# Designing a minibinder against an mRNA interferase

The target is an mRNA interferase from Bacillales.

Target sequence: MKRGDVYLADLSPVKGSEQGGKRPVVIIQNNTGNKYSPTVIVAAITGKINKAKIPTHVEIDADTYHLDMDSVILLEQIRTIDKKRLLERLTNLSEEKMKEVDNALAISVDLHPLT

Starting binder sequence: GLSLEEQIRVTDRLAISLTAQLLALFADPKFDPDNEADSARHDDIAARTLAAQARYDRLMARWRREQRARS

Structure prediction before any mutation:
């Protein structure tokens, strides 16, 4: 399990308006944490890309990454989960795509400061 | 006090902020998981993150029940 891997994960209960149950996620925790922590930080992936584009969304091409459909990584929907909720590795993202993820993540954390 | 929607928003912001702290901790080149102080700092932030996420989940479940009751 490495940063940039895409897993099928059990995300019950759900966060926000997002669907629960089993869905794809991308590992955004760095590999030091992935080695030593019982938990992992992930961002949700959805197959709906016809929504208005916002800066915390990163599009991923189905053919390039062997997914069933074109998808969107939702960096506004990050979650810390127990590693045992990771079920199956589906694919991994390129270093270039992970740079897009890094940018979207930075925007997301700036939008949600503690008040 | 705060409305249910405000409690959800505040709790979500807290969970995101704590998640960002975990990411920053793991990105620090001086972080050593075998060091007792660093490990304790990780465990504290992780526990607070999980607690905030659990509270968010309870608030969202309550909000969904209230939406169904209104329809």
């Amino acid at each position: 399990m490495k940063r940039g891997d895409v897993y099928l994960a059990d995300l019950s209960p759900v966060k926000g308006s997002e669907q629960g149950g089993k869905r794809p996620v991308v590992i955004i925790q760095n590999n030091t944490g992935n080695k030593y922590s019982p938990t992992v930080i992930v961002a949700a992936i959805t197959g709906k890309i016809n929504k208005a584009k916002i800066p915390t969304h990163v599009e991923i091409d189905a053919d390039t990454y062997h997914l069933d459909m074109d998808s969107v990584i939702l960096l506004e929907q990050i979650r810390t989960i127990d590693k045992k909720r990771l079920l199956e590795r589906l694919t991994n993202l390129s270093e270039e795509k992970m740079k897009e993820v890094d940018n979207a993540l930075a925007i997301s954390v700036d939008l949600h400061p503690l008040t | 006090g705060l409305s249910l929607e405000e409690q959800i928003r505040v709790t979500d912001r807290l969970a995101i902020s704590l998640t960002a702290q975990l990411l920053a901790l793991f990105a620090d080149p001086k972080f050593d998981p075998d060091n007792e102080a660093d490990s304790a700092r990780h465990d504290d932030i992780a526990a607070r993150t999980l607690a905030a996420q659990a509270r968010y989940d309870r608030l969202m479940a309550r909000w969904r029940r209230e939406q169904r009751a209104r329809s």

Every structure here, and every gain, loss or lack of change, is computed rather than measured.

## 1. I16S/T19M/F26H/Y56D

Q: In the starting binder, our first reference, I16 touches target V109 and H112, T19 target I41 and I78, F26 target Q29, N30 and G33, and Y56 target K15 and G16. What does I16S/T19M/F26H/Y56D do?

A: It is predicted to be very damaging. The binder cannot be placed reliably, so contacts cannot tell us which mutation matters.

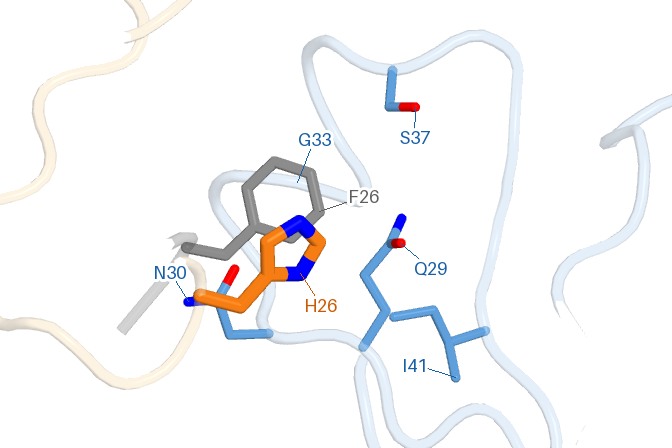
F26H, with the old side chain in gray, the new in orange, and target Q29, N30 and G33 in blue. Here and below, any dashes link polar atoms that lie close in one sampled model; only those that persist from model to model count as bonds in the text.

## 2. T19N

Q: Binder T19, in helix 1, rests against target I41 and I78. How does T19N fare?

A: It scores far above the reference and replaces it. N19 contacts target I78 and R79 and hydrogen-bonds to the backbone and side chain of target T80. Its amide, both donor and acceptor, probably satisfies polar groups on this strand that threonine leaves unused.

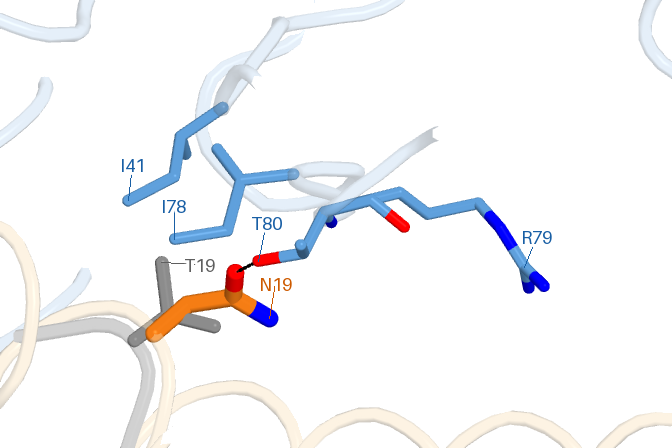
T19N beside target I41, I78, R79 and T80.

## 3. Q21Y/Q53M

Q: Binder Q21 touches target L114, while Q53, in helix 2, lies against target R79 and T80 and hydrogen-bonds to the latter's backbone. What follows from Q21Y/Q53M?

A: The modelled interaction gets much weaker, and no dependable binding geometry emerges. Methionine's lack of an amide is a plausible cause, though this design cannot separate the mutations.

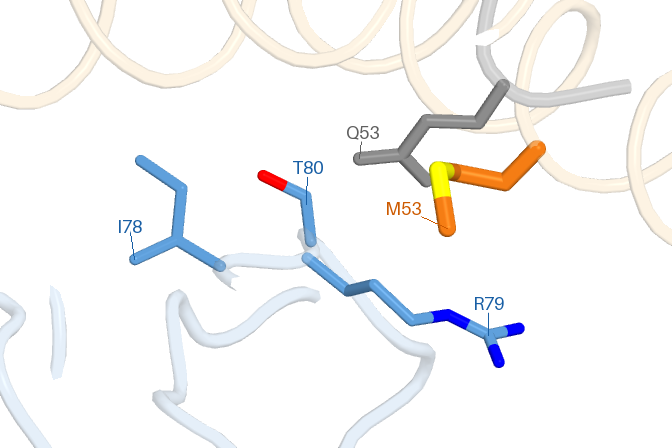
Q53M near target I78, R79 and T80.

## 4. N19T/L50F

Q: Binder N19 hydrogen-bonds to target T80, which binder L50 touches from helix 2. What happens with N19T/L50F?

A: The design scores far below the reference. F50 reaches target T39 as well as T80, but T19 returns to target I41 and I78 without hydrogen bonds. Given design 2, the reversion probably accounts for much of the loss.

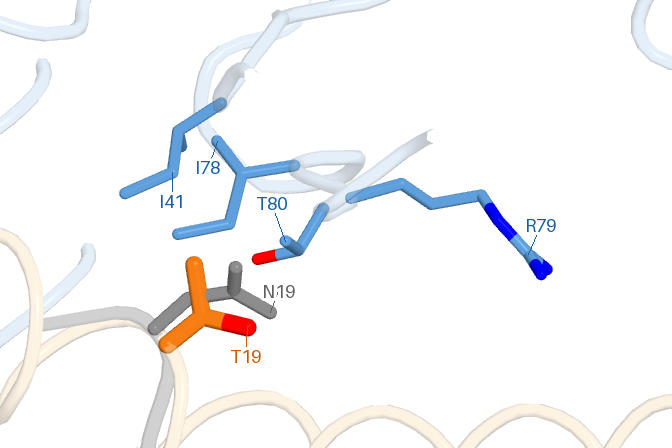
N19T with target I41, I78, R79 and T80.

## 5. D12H/I16L

Q: In the reference's helix 1, D12 has no lasting partner and I16 touches target H112. What should we expect of D12H/I16L?

A: It is predicted to be advantageous, and both mutations join N19 in the new reference. H12 hydrogen-bonds to the backbone of target E76, and L16 reaches target I78 while keeping H112. The polar anchor, the added hydrophobic contact or both could be responsible.

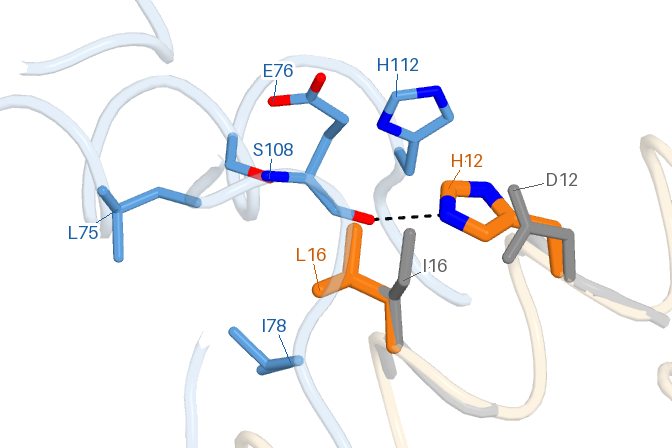
I16L and D12H among target L75, E76, I78 and H112.

## 6. Q53W

Q: Binder Q53 still meets target R79 and T80, hydrogen-bonding to the T80 backbone. How does Q53W compare?

A: A much weaker binder is expected, with no trustworthy placement on the target. Tryptophan may be too bulky here, and probably cannot reproduce glutamine's hydrogen bond.

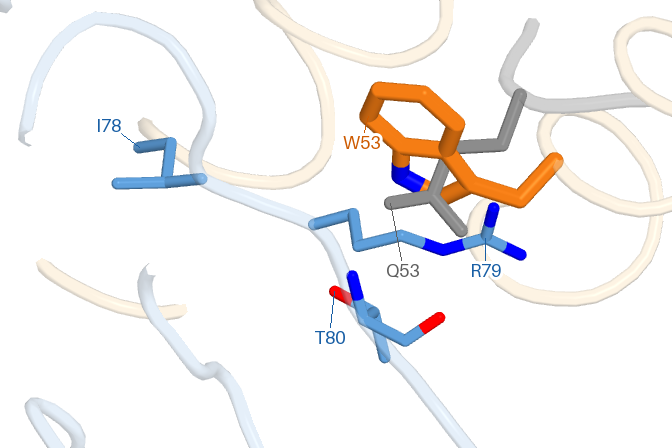
Q53W beside target I78, R79 and T80.

## 7. S17A/D57T

Q: Binder S17, in helix 1, touches target L114, and D57, in helix 2, forms a salt bridge with target R79. What does S17A/D57T bring?

A: It scores far below the reference, and the complex becomes uncertain. Removing the negative charge opposite the arginine is the likelier explanation, but neither mutation is tested alone.

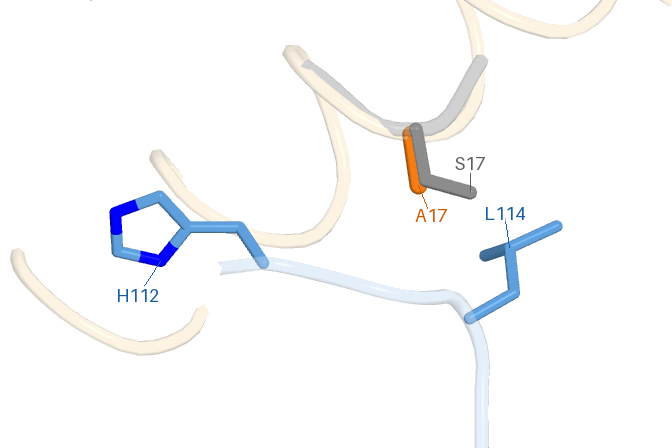
S17A near target H112 and L114.

## 8. R9A/N35A

Q: Neither R9 in the binder's helix 1 nor N35 in its loop contacts the target consistently. What is the effect of R9A/N35A?

A: It is predicted to be tolerated, scoring about level with the reference, which stays. The alanines find no partners either, suggesting that these side chains contribute little to the interface.

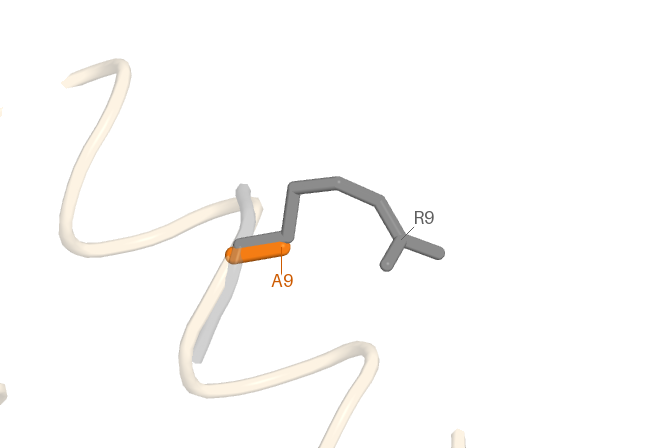
R9A, with no target residue near enough to draw.

## 9. L16S/L23H/F26S/P33L

Q: Binder L16 meets target I78 and H112, L23 target I28, Q29 and I41, F26 target Q29, N30, G33 and Y36, and loop residue P33 target Y36. Where does L16S/L23H/F26S/P33L land?

A: Far below the reference. The model finds no convincing arrangement, perhaps because polar side chains strip helix 1 of much of its hydrophobic face. Individual contributions remain unknown.

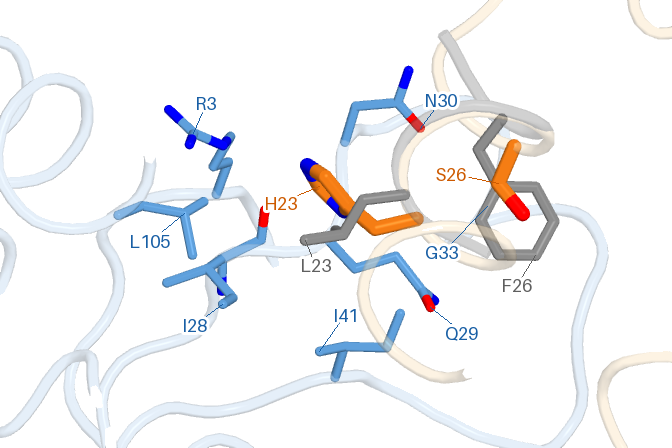
F26S and L23H, overlaid on the earlier design's pose, with target I28, Q29, N30 and I41.

## 10. Q53M

Q: Binder Q53 lies along target R79 and hydrogen-bonds to the backbone of target T80. What does Q53M do on its own?

A: It is predicted to be severely damaging and leaves the binding mode unresolved. Methionine is close to glutamine in size, so this result and Q53W together point to the missing amide more than to bulk.

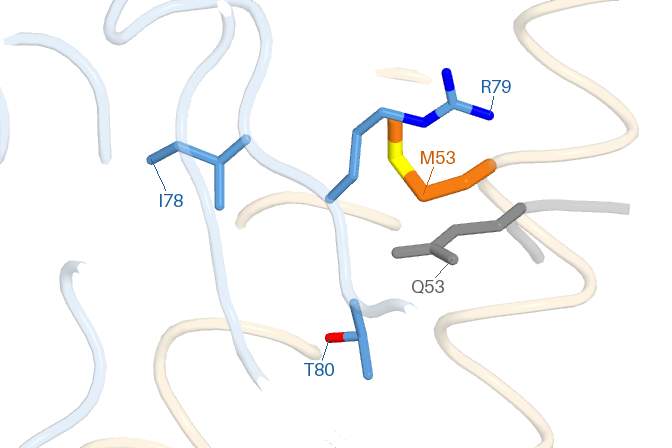
Q53M alongside target I78, R79 and T80.

## 11. N19I

Q: Binder N19 touches target I78 and R79 and hydrogen-bonds to target T80. How does the hydrophobic mutation N19I perform?

A: The modelled interaction gets far weaker. I19 contacts target I41, I78 and R79, but the bonds to T80 vanish, and binder L23 and F26 lose target I28 and Y36, respectively. Hydrophobic contact apparently cannot replace polar pairing with this strand.

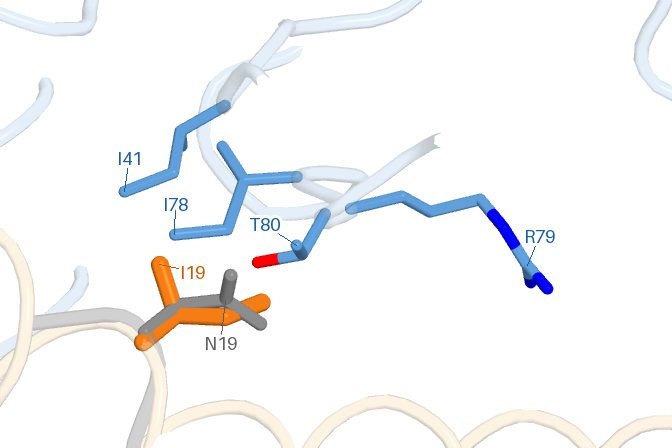
N19I among target I41, I78, R79 and T80.

## 12. S17G/D43A/D44S/A46L

Q: Binder S17 touches target L114; in helix 2, D43 grazes target Y36, while D44 and A46 lack regular partners. What comes of S17G/D43A/D44S/A46L?

A: This design is expected to be a stronger binder and becomes the reference. L46 now reaches target T39, G17 only brushes target L114, and A43 and S44 make no lasting contact. The longer leucine may fill space that alanine leaves empty, although the gain belongs to the set as a whole.

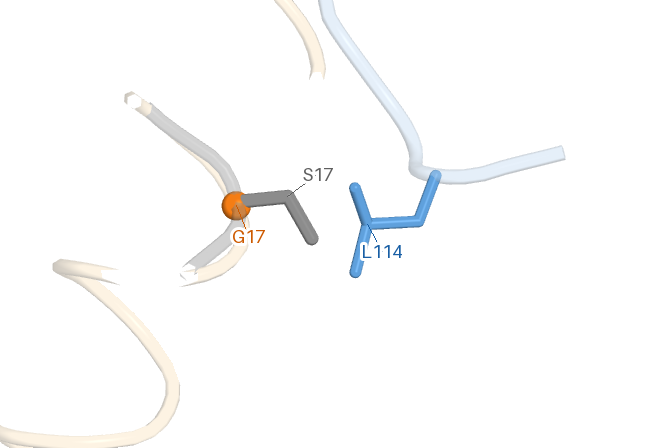
S17G next to target L114.

## 13. R13M

Q: Binder R13, in helix 1, leans against target H112. Does R13M change the prediction?

A: Hardly: the mutation is predicted to be tolerated, and the reference keeps R13. Methionine also touches target H112, which suggests that this contact depends more on a long side chain than on charge.

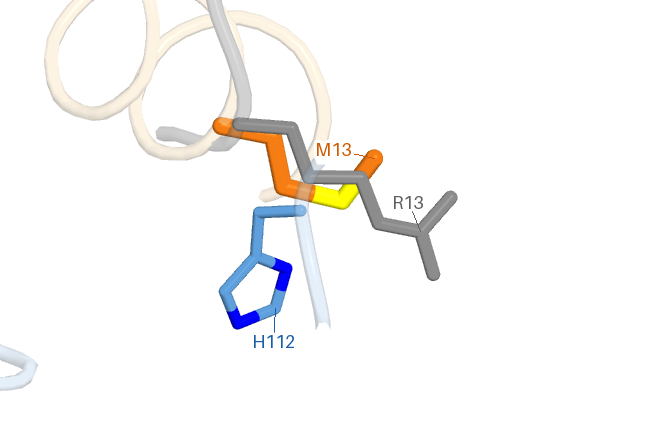
R13M next to target H112.

## 14. F31N

Q: F31, in the binder's loop, contacts target T32 and Y36. What about F31N?

A: It scores about the same as the reference and is not carried forward. N31 has no persistent partner, and binder S39 and H42 also lose target Y36. These losses do not explain the unchanged outcome; perhaps this edge contributes little.

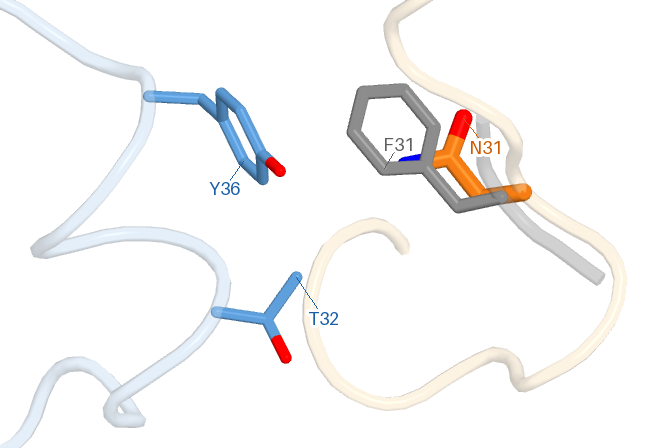
F31N near target T32 and Y36.

## 15. N19K/A20Y/F26M/T49I

Q: Binder N19 hydrogen-bonds to target T80, which binder T49 just grazes; A20 touches target V109, and F26 meets target Q29, N30 and G33. How does N19K/A20Y/F26M/T49I fare?

A: It is expected to be a far weaker binder, and its position on the target is uncertain. Losing the amide at 19 or crowding at 20 could contribute, but no cause is isolated.

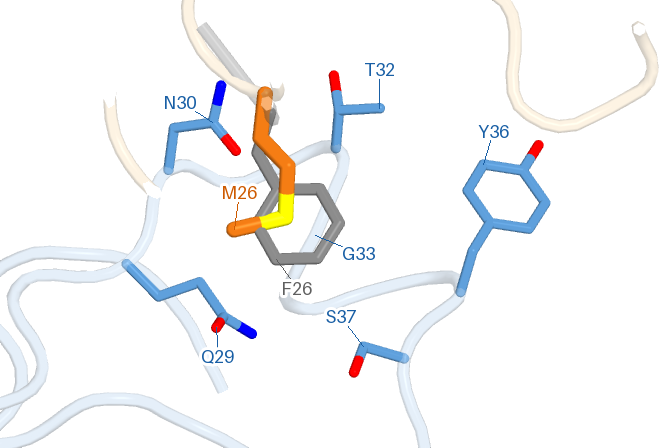
F26M with target Q29, N30, G33 and Y36.

## 16. N19S/L22Y

Q: Binder N19 bonds to target T80, and L22, a helical turn away, rests on target I41. What does N19S/L22Y give?

A: A much weaker modelled interaction. Y22 keeps target I41, touches T80 and hydrogen-bonds to target S37 and T39, while S19 retains only target I78. Serine is probably too short to make asparagine's bonds; tyrosine's own effect remains open.

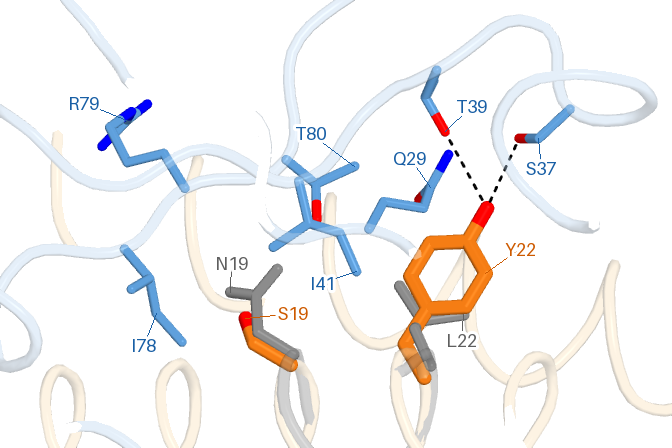
N19S and L22Y among target S37, T39, I41, I78 and T80.

## 17. N19Q/H42K

Q: Binder N19 engages both backbone and side chain of target T80, and H42, in helix 2, touches target Y36. How does N19Q/H42K compare?

A: It scores below the reference. Q19 still hydrogen-bonds to target T80, but its backbone partner shifts to target I78. K42 only skims target S37 and P38, and binder F31 and S39 lose target Y36. Keeping an amide may explain why the drop is milder than in other designs replacing N19, though H42K clouds the comparison.

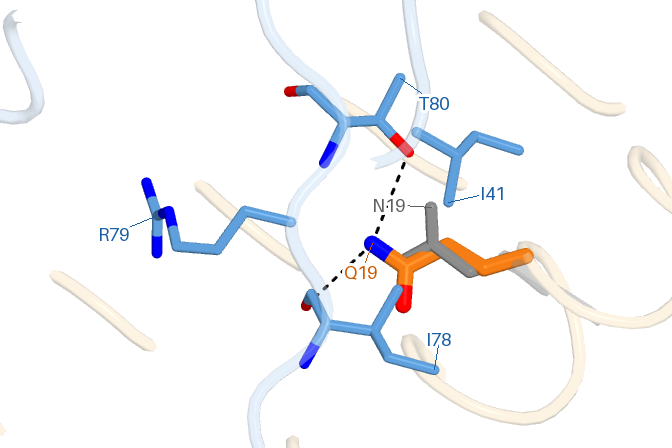
N19Q beside target I41, I78, R79 and T80.

## 18. R13K/L16A/G17L/A27F

Q: Along binder helix 1, R13 touches target H112, L16 meets target I78 and H112, and G17 and A27 graze target L114 and N30, respectively. What results from R13K/L16A/G17L/A27F?

A: The set is predicted to be highly damaging. L17 settles against target L114 and F27 against target R3 and N30, but K13 loses its partner and A16 scarcely reaches target I78. Binder H12 and L23 also lose target E76 and Q29, respectively. Shortening L16 may loosen this stretch of helix, though the other mutations could share responsibility.

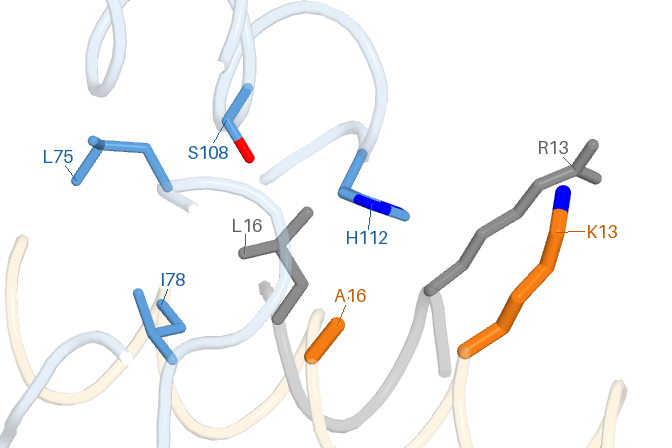
L16A and R13K near target L75, I78, S108 and H112.

## What this target wants from a binder

Design 12 is the best overall. It carries D12H/I16L/S17G/T19N/D43A/D44S/A46L, scores far above the start and has a confidently predicted interface.

Final sequence: GLSLEEQIRVTHRLALGLNAQLLALFADPKFDPDNEADSARHASILARTLAAQARYDRLMARWRREQRARS

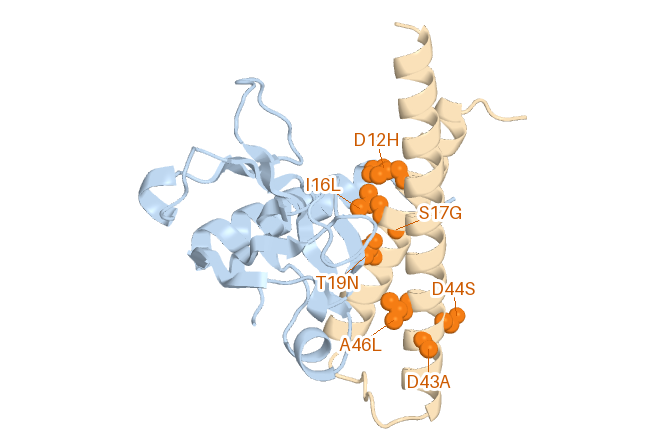
The final complex, with the target pale blue, the binder pale orange and side chains that differ from the start as orange spheres.

Above all, the predictions favor amides facing the target's I78–T80 strand: asparagine at binder position 19 and glutamine at 53, each hydrogen-bonded to the T80 backbone. Single mutations support both. An acidic residue at 57, opposite target R79, also appears favored, on less direct evidence.

Around this polar centre, the predictions favor a hydrophobic binder face: L16 against target I78 and H112, small A20 against target V109, L22 and L23 around target I41, and F26 against target Q29 and G33. Binder H12, bonded to the target E76 backbone, and L46, touching target T39, belong to advantageous sets. Support for all these positions comes from combined mutations.

Binder positions 9, 13, 31 and 35 tolerate the substitutions tried. The predictions argue against replacing either central amide, making the hydrophobic face polar, or giving up central contacts in exchange for new ones at the rim.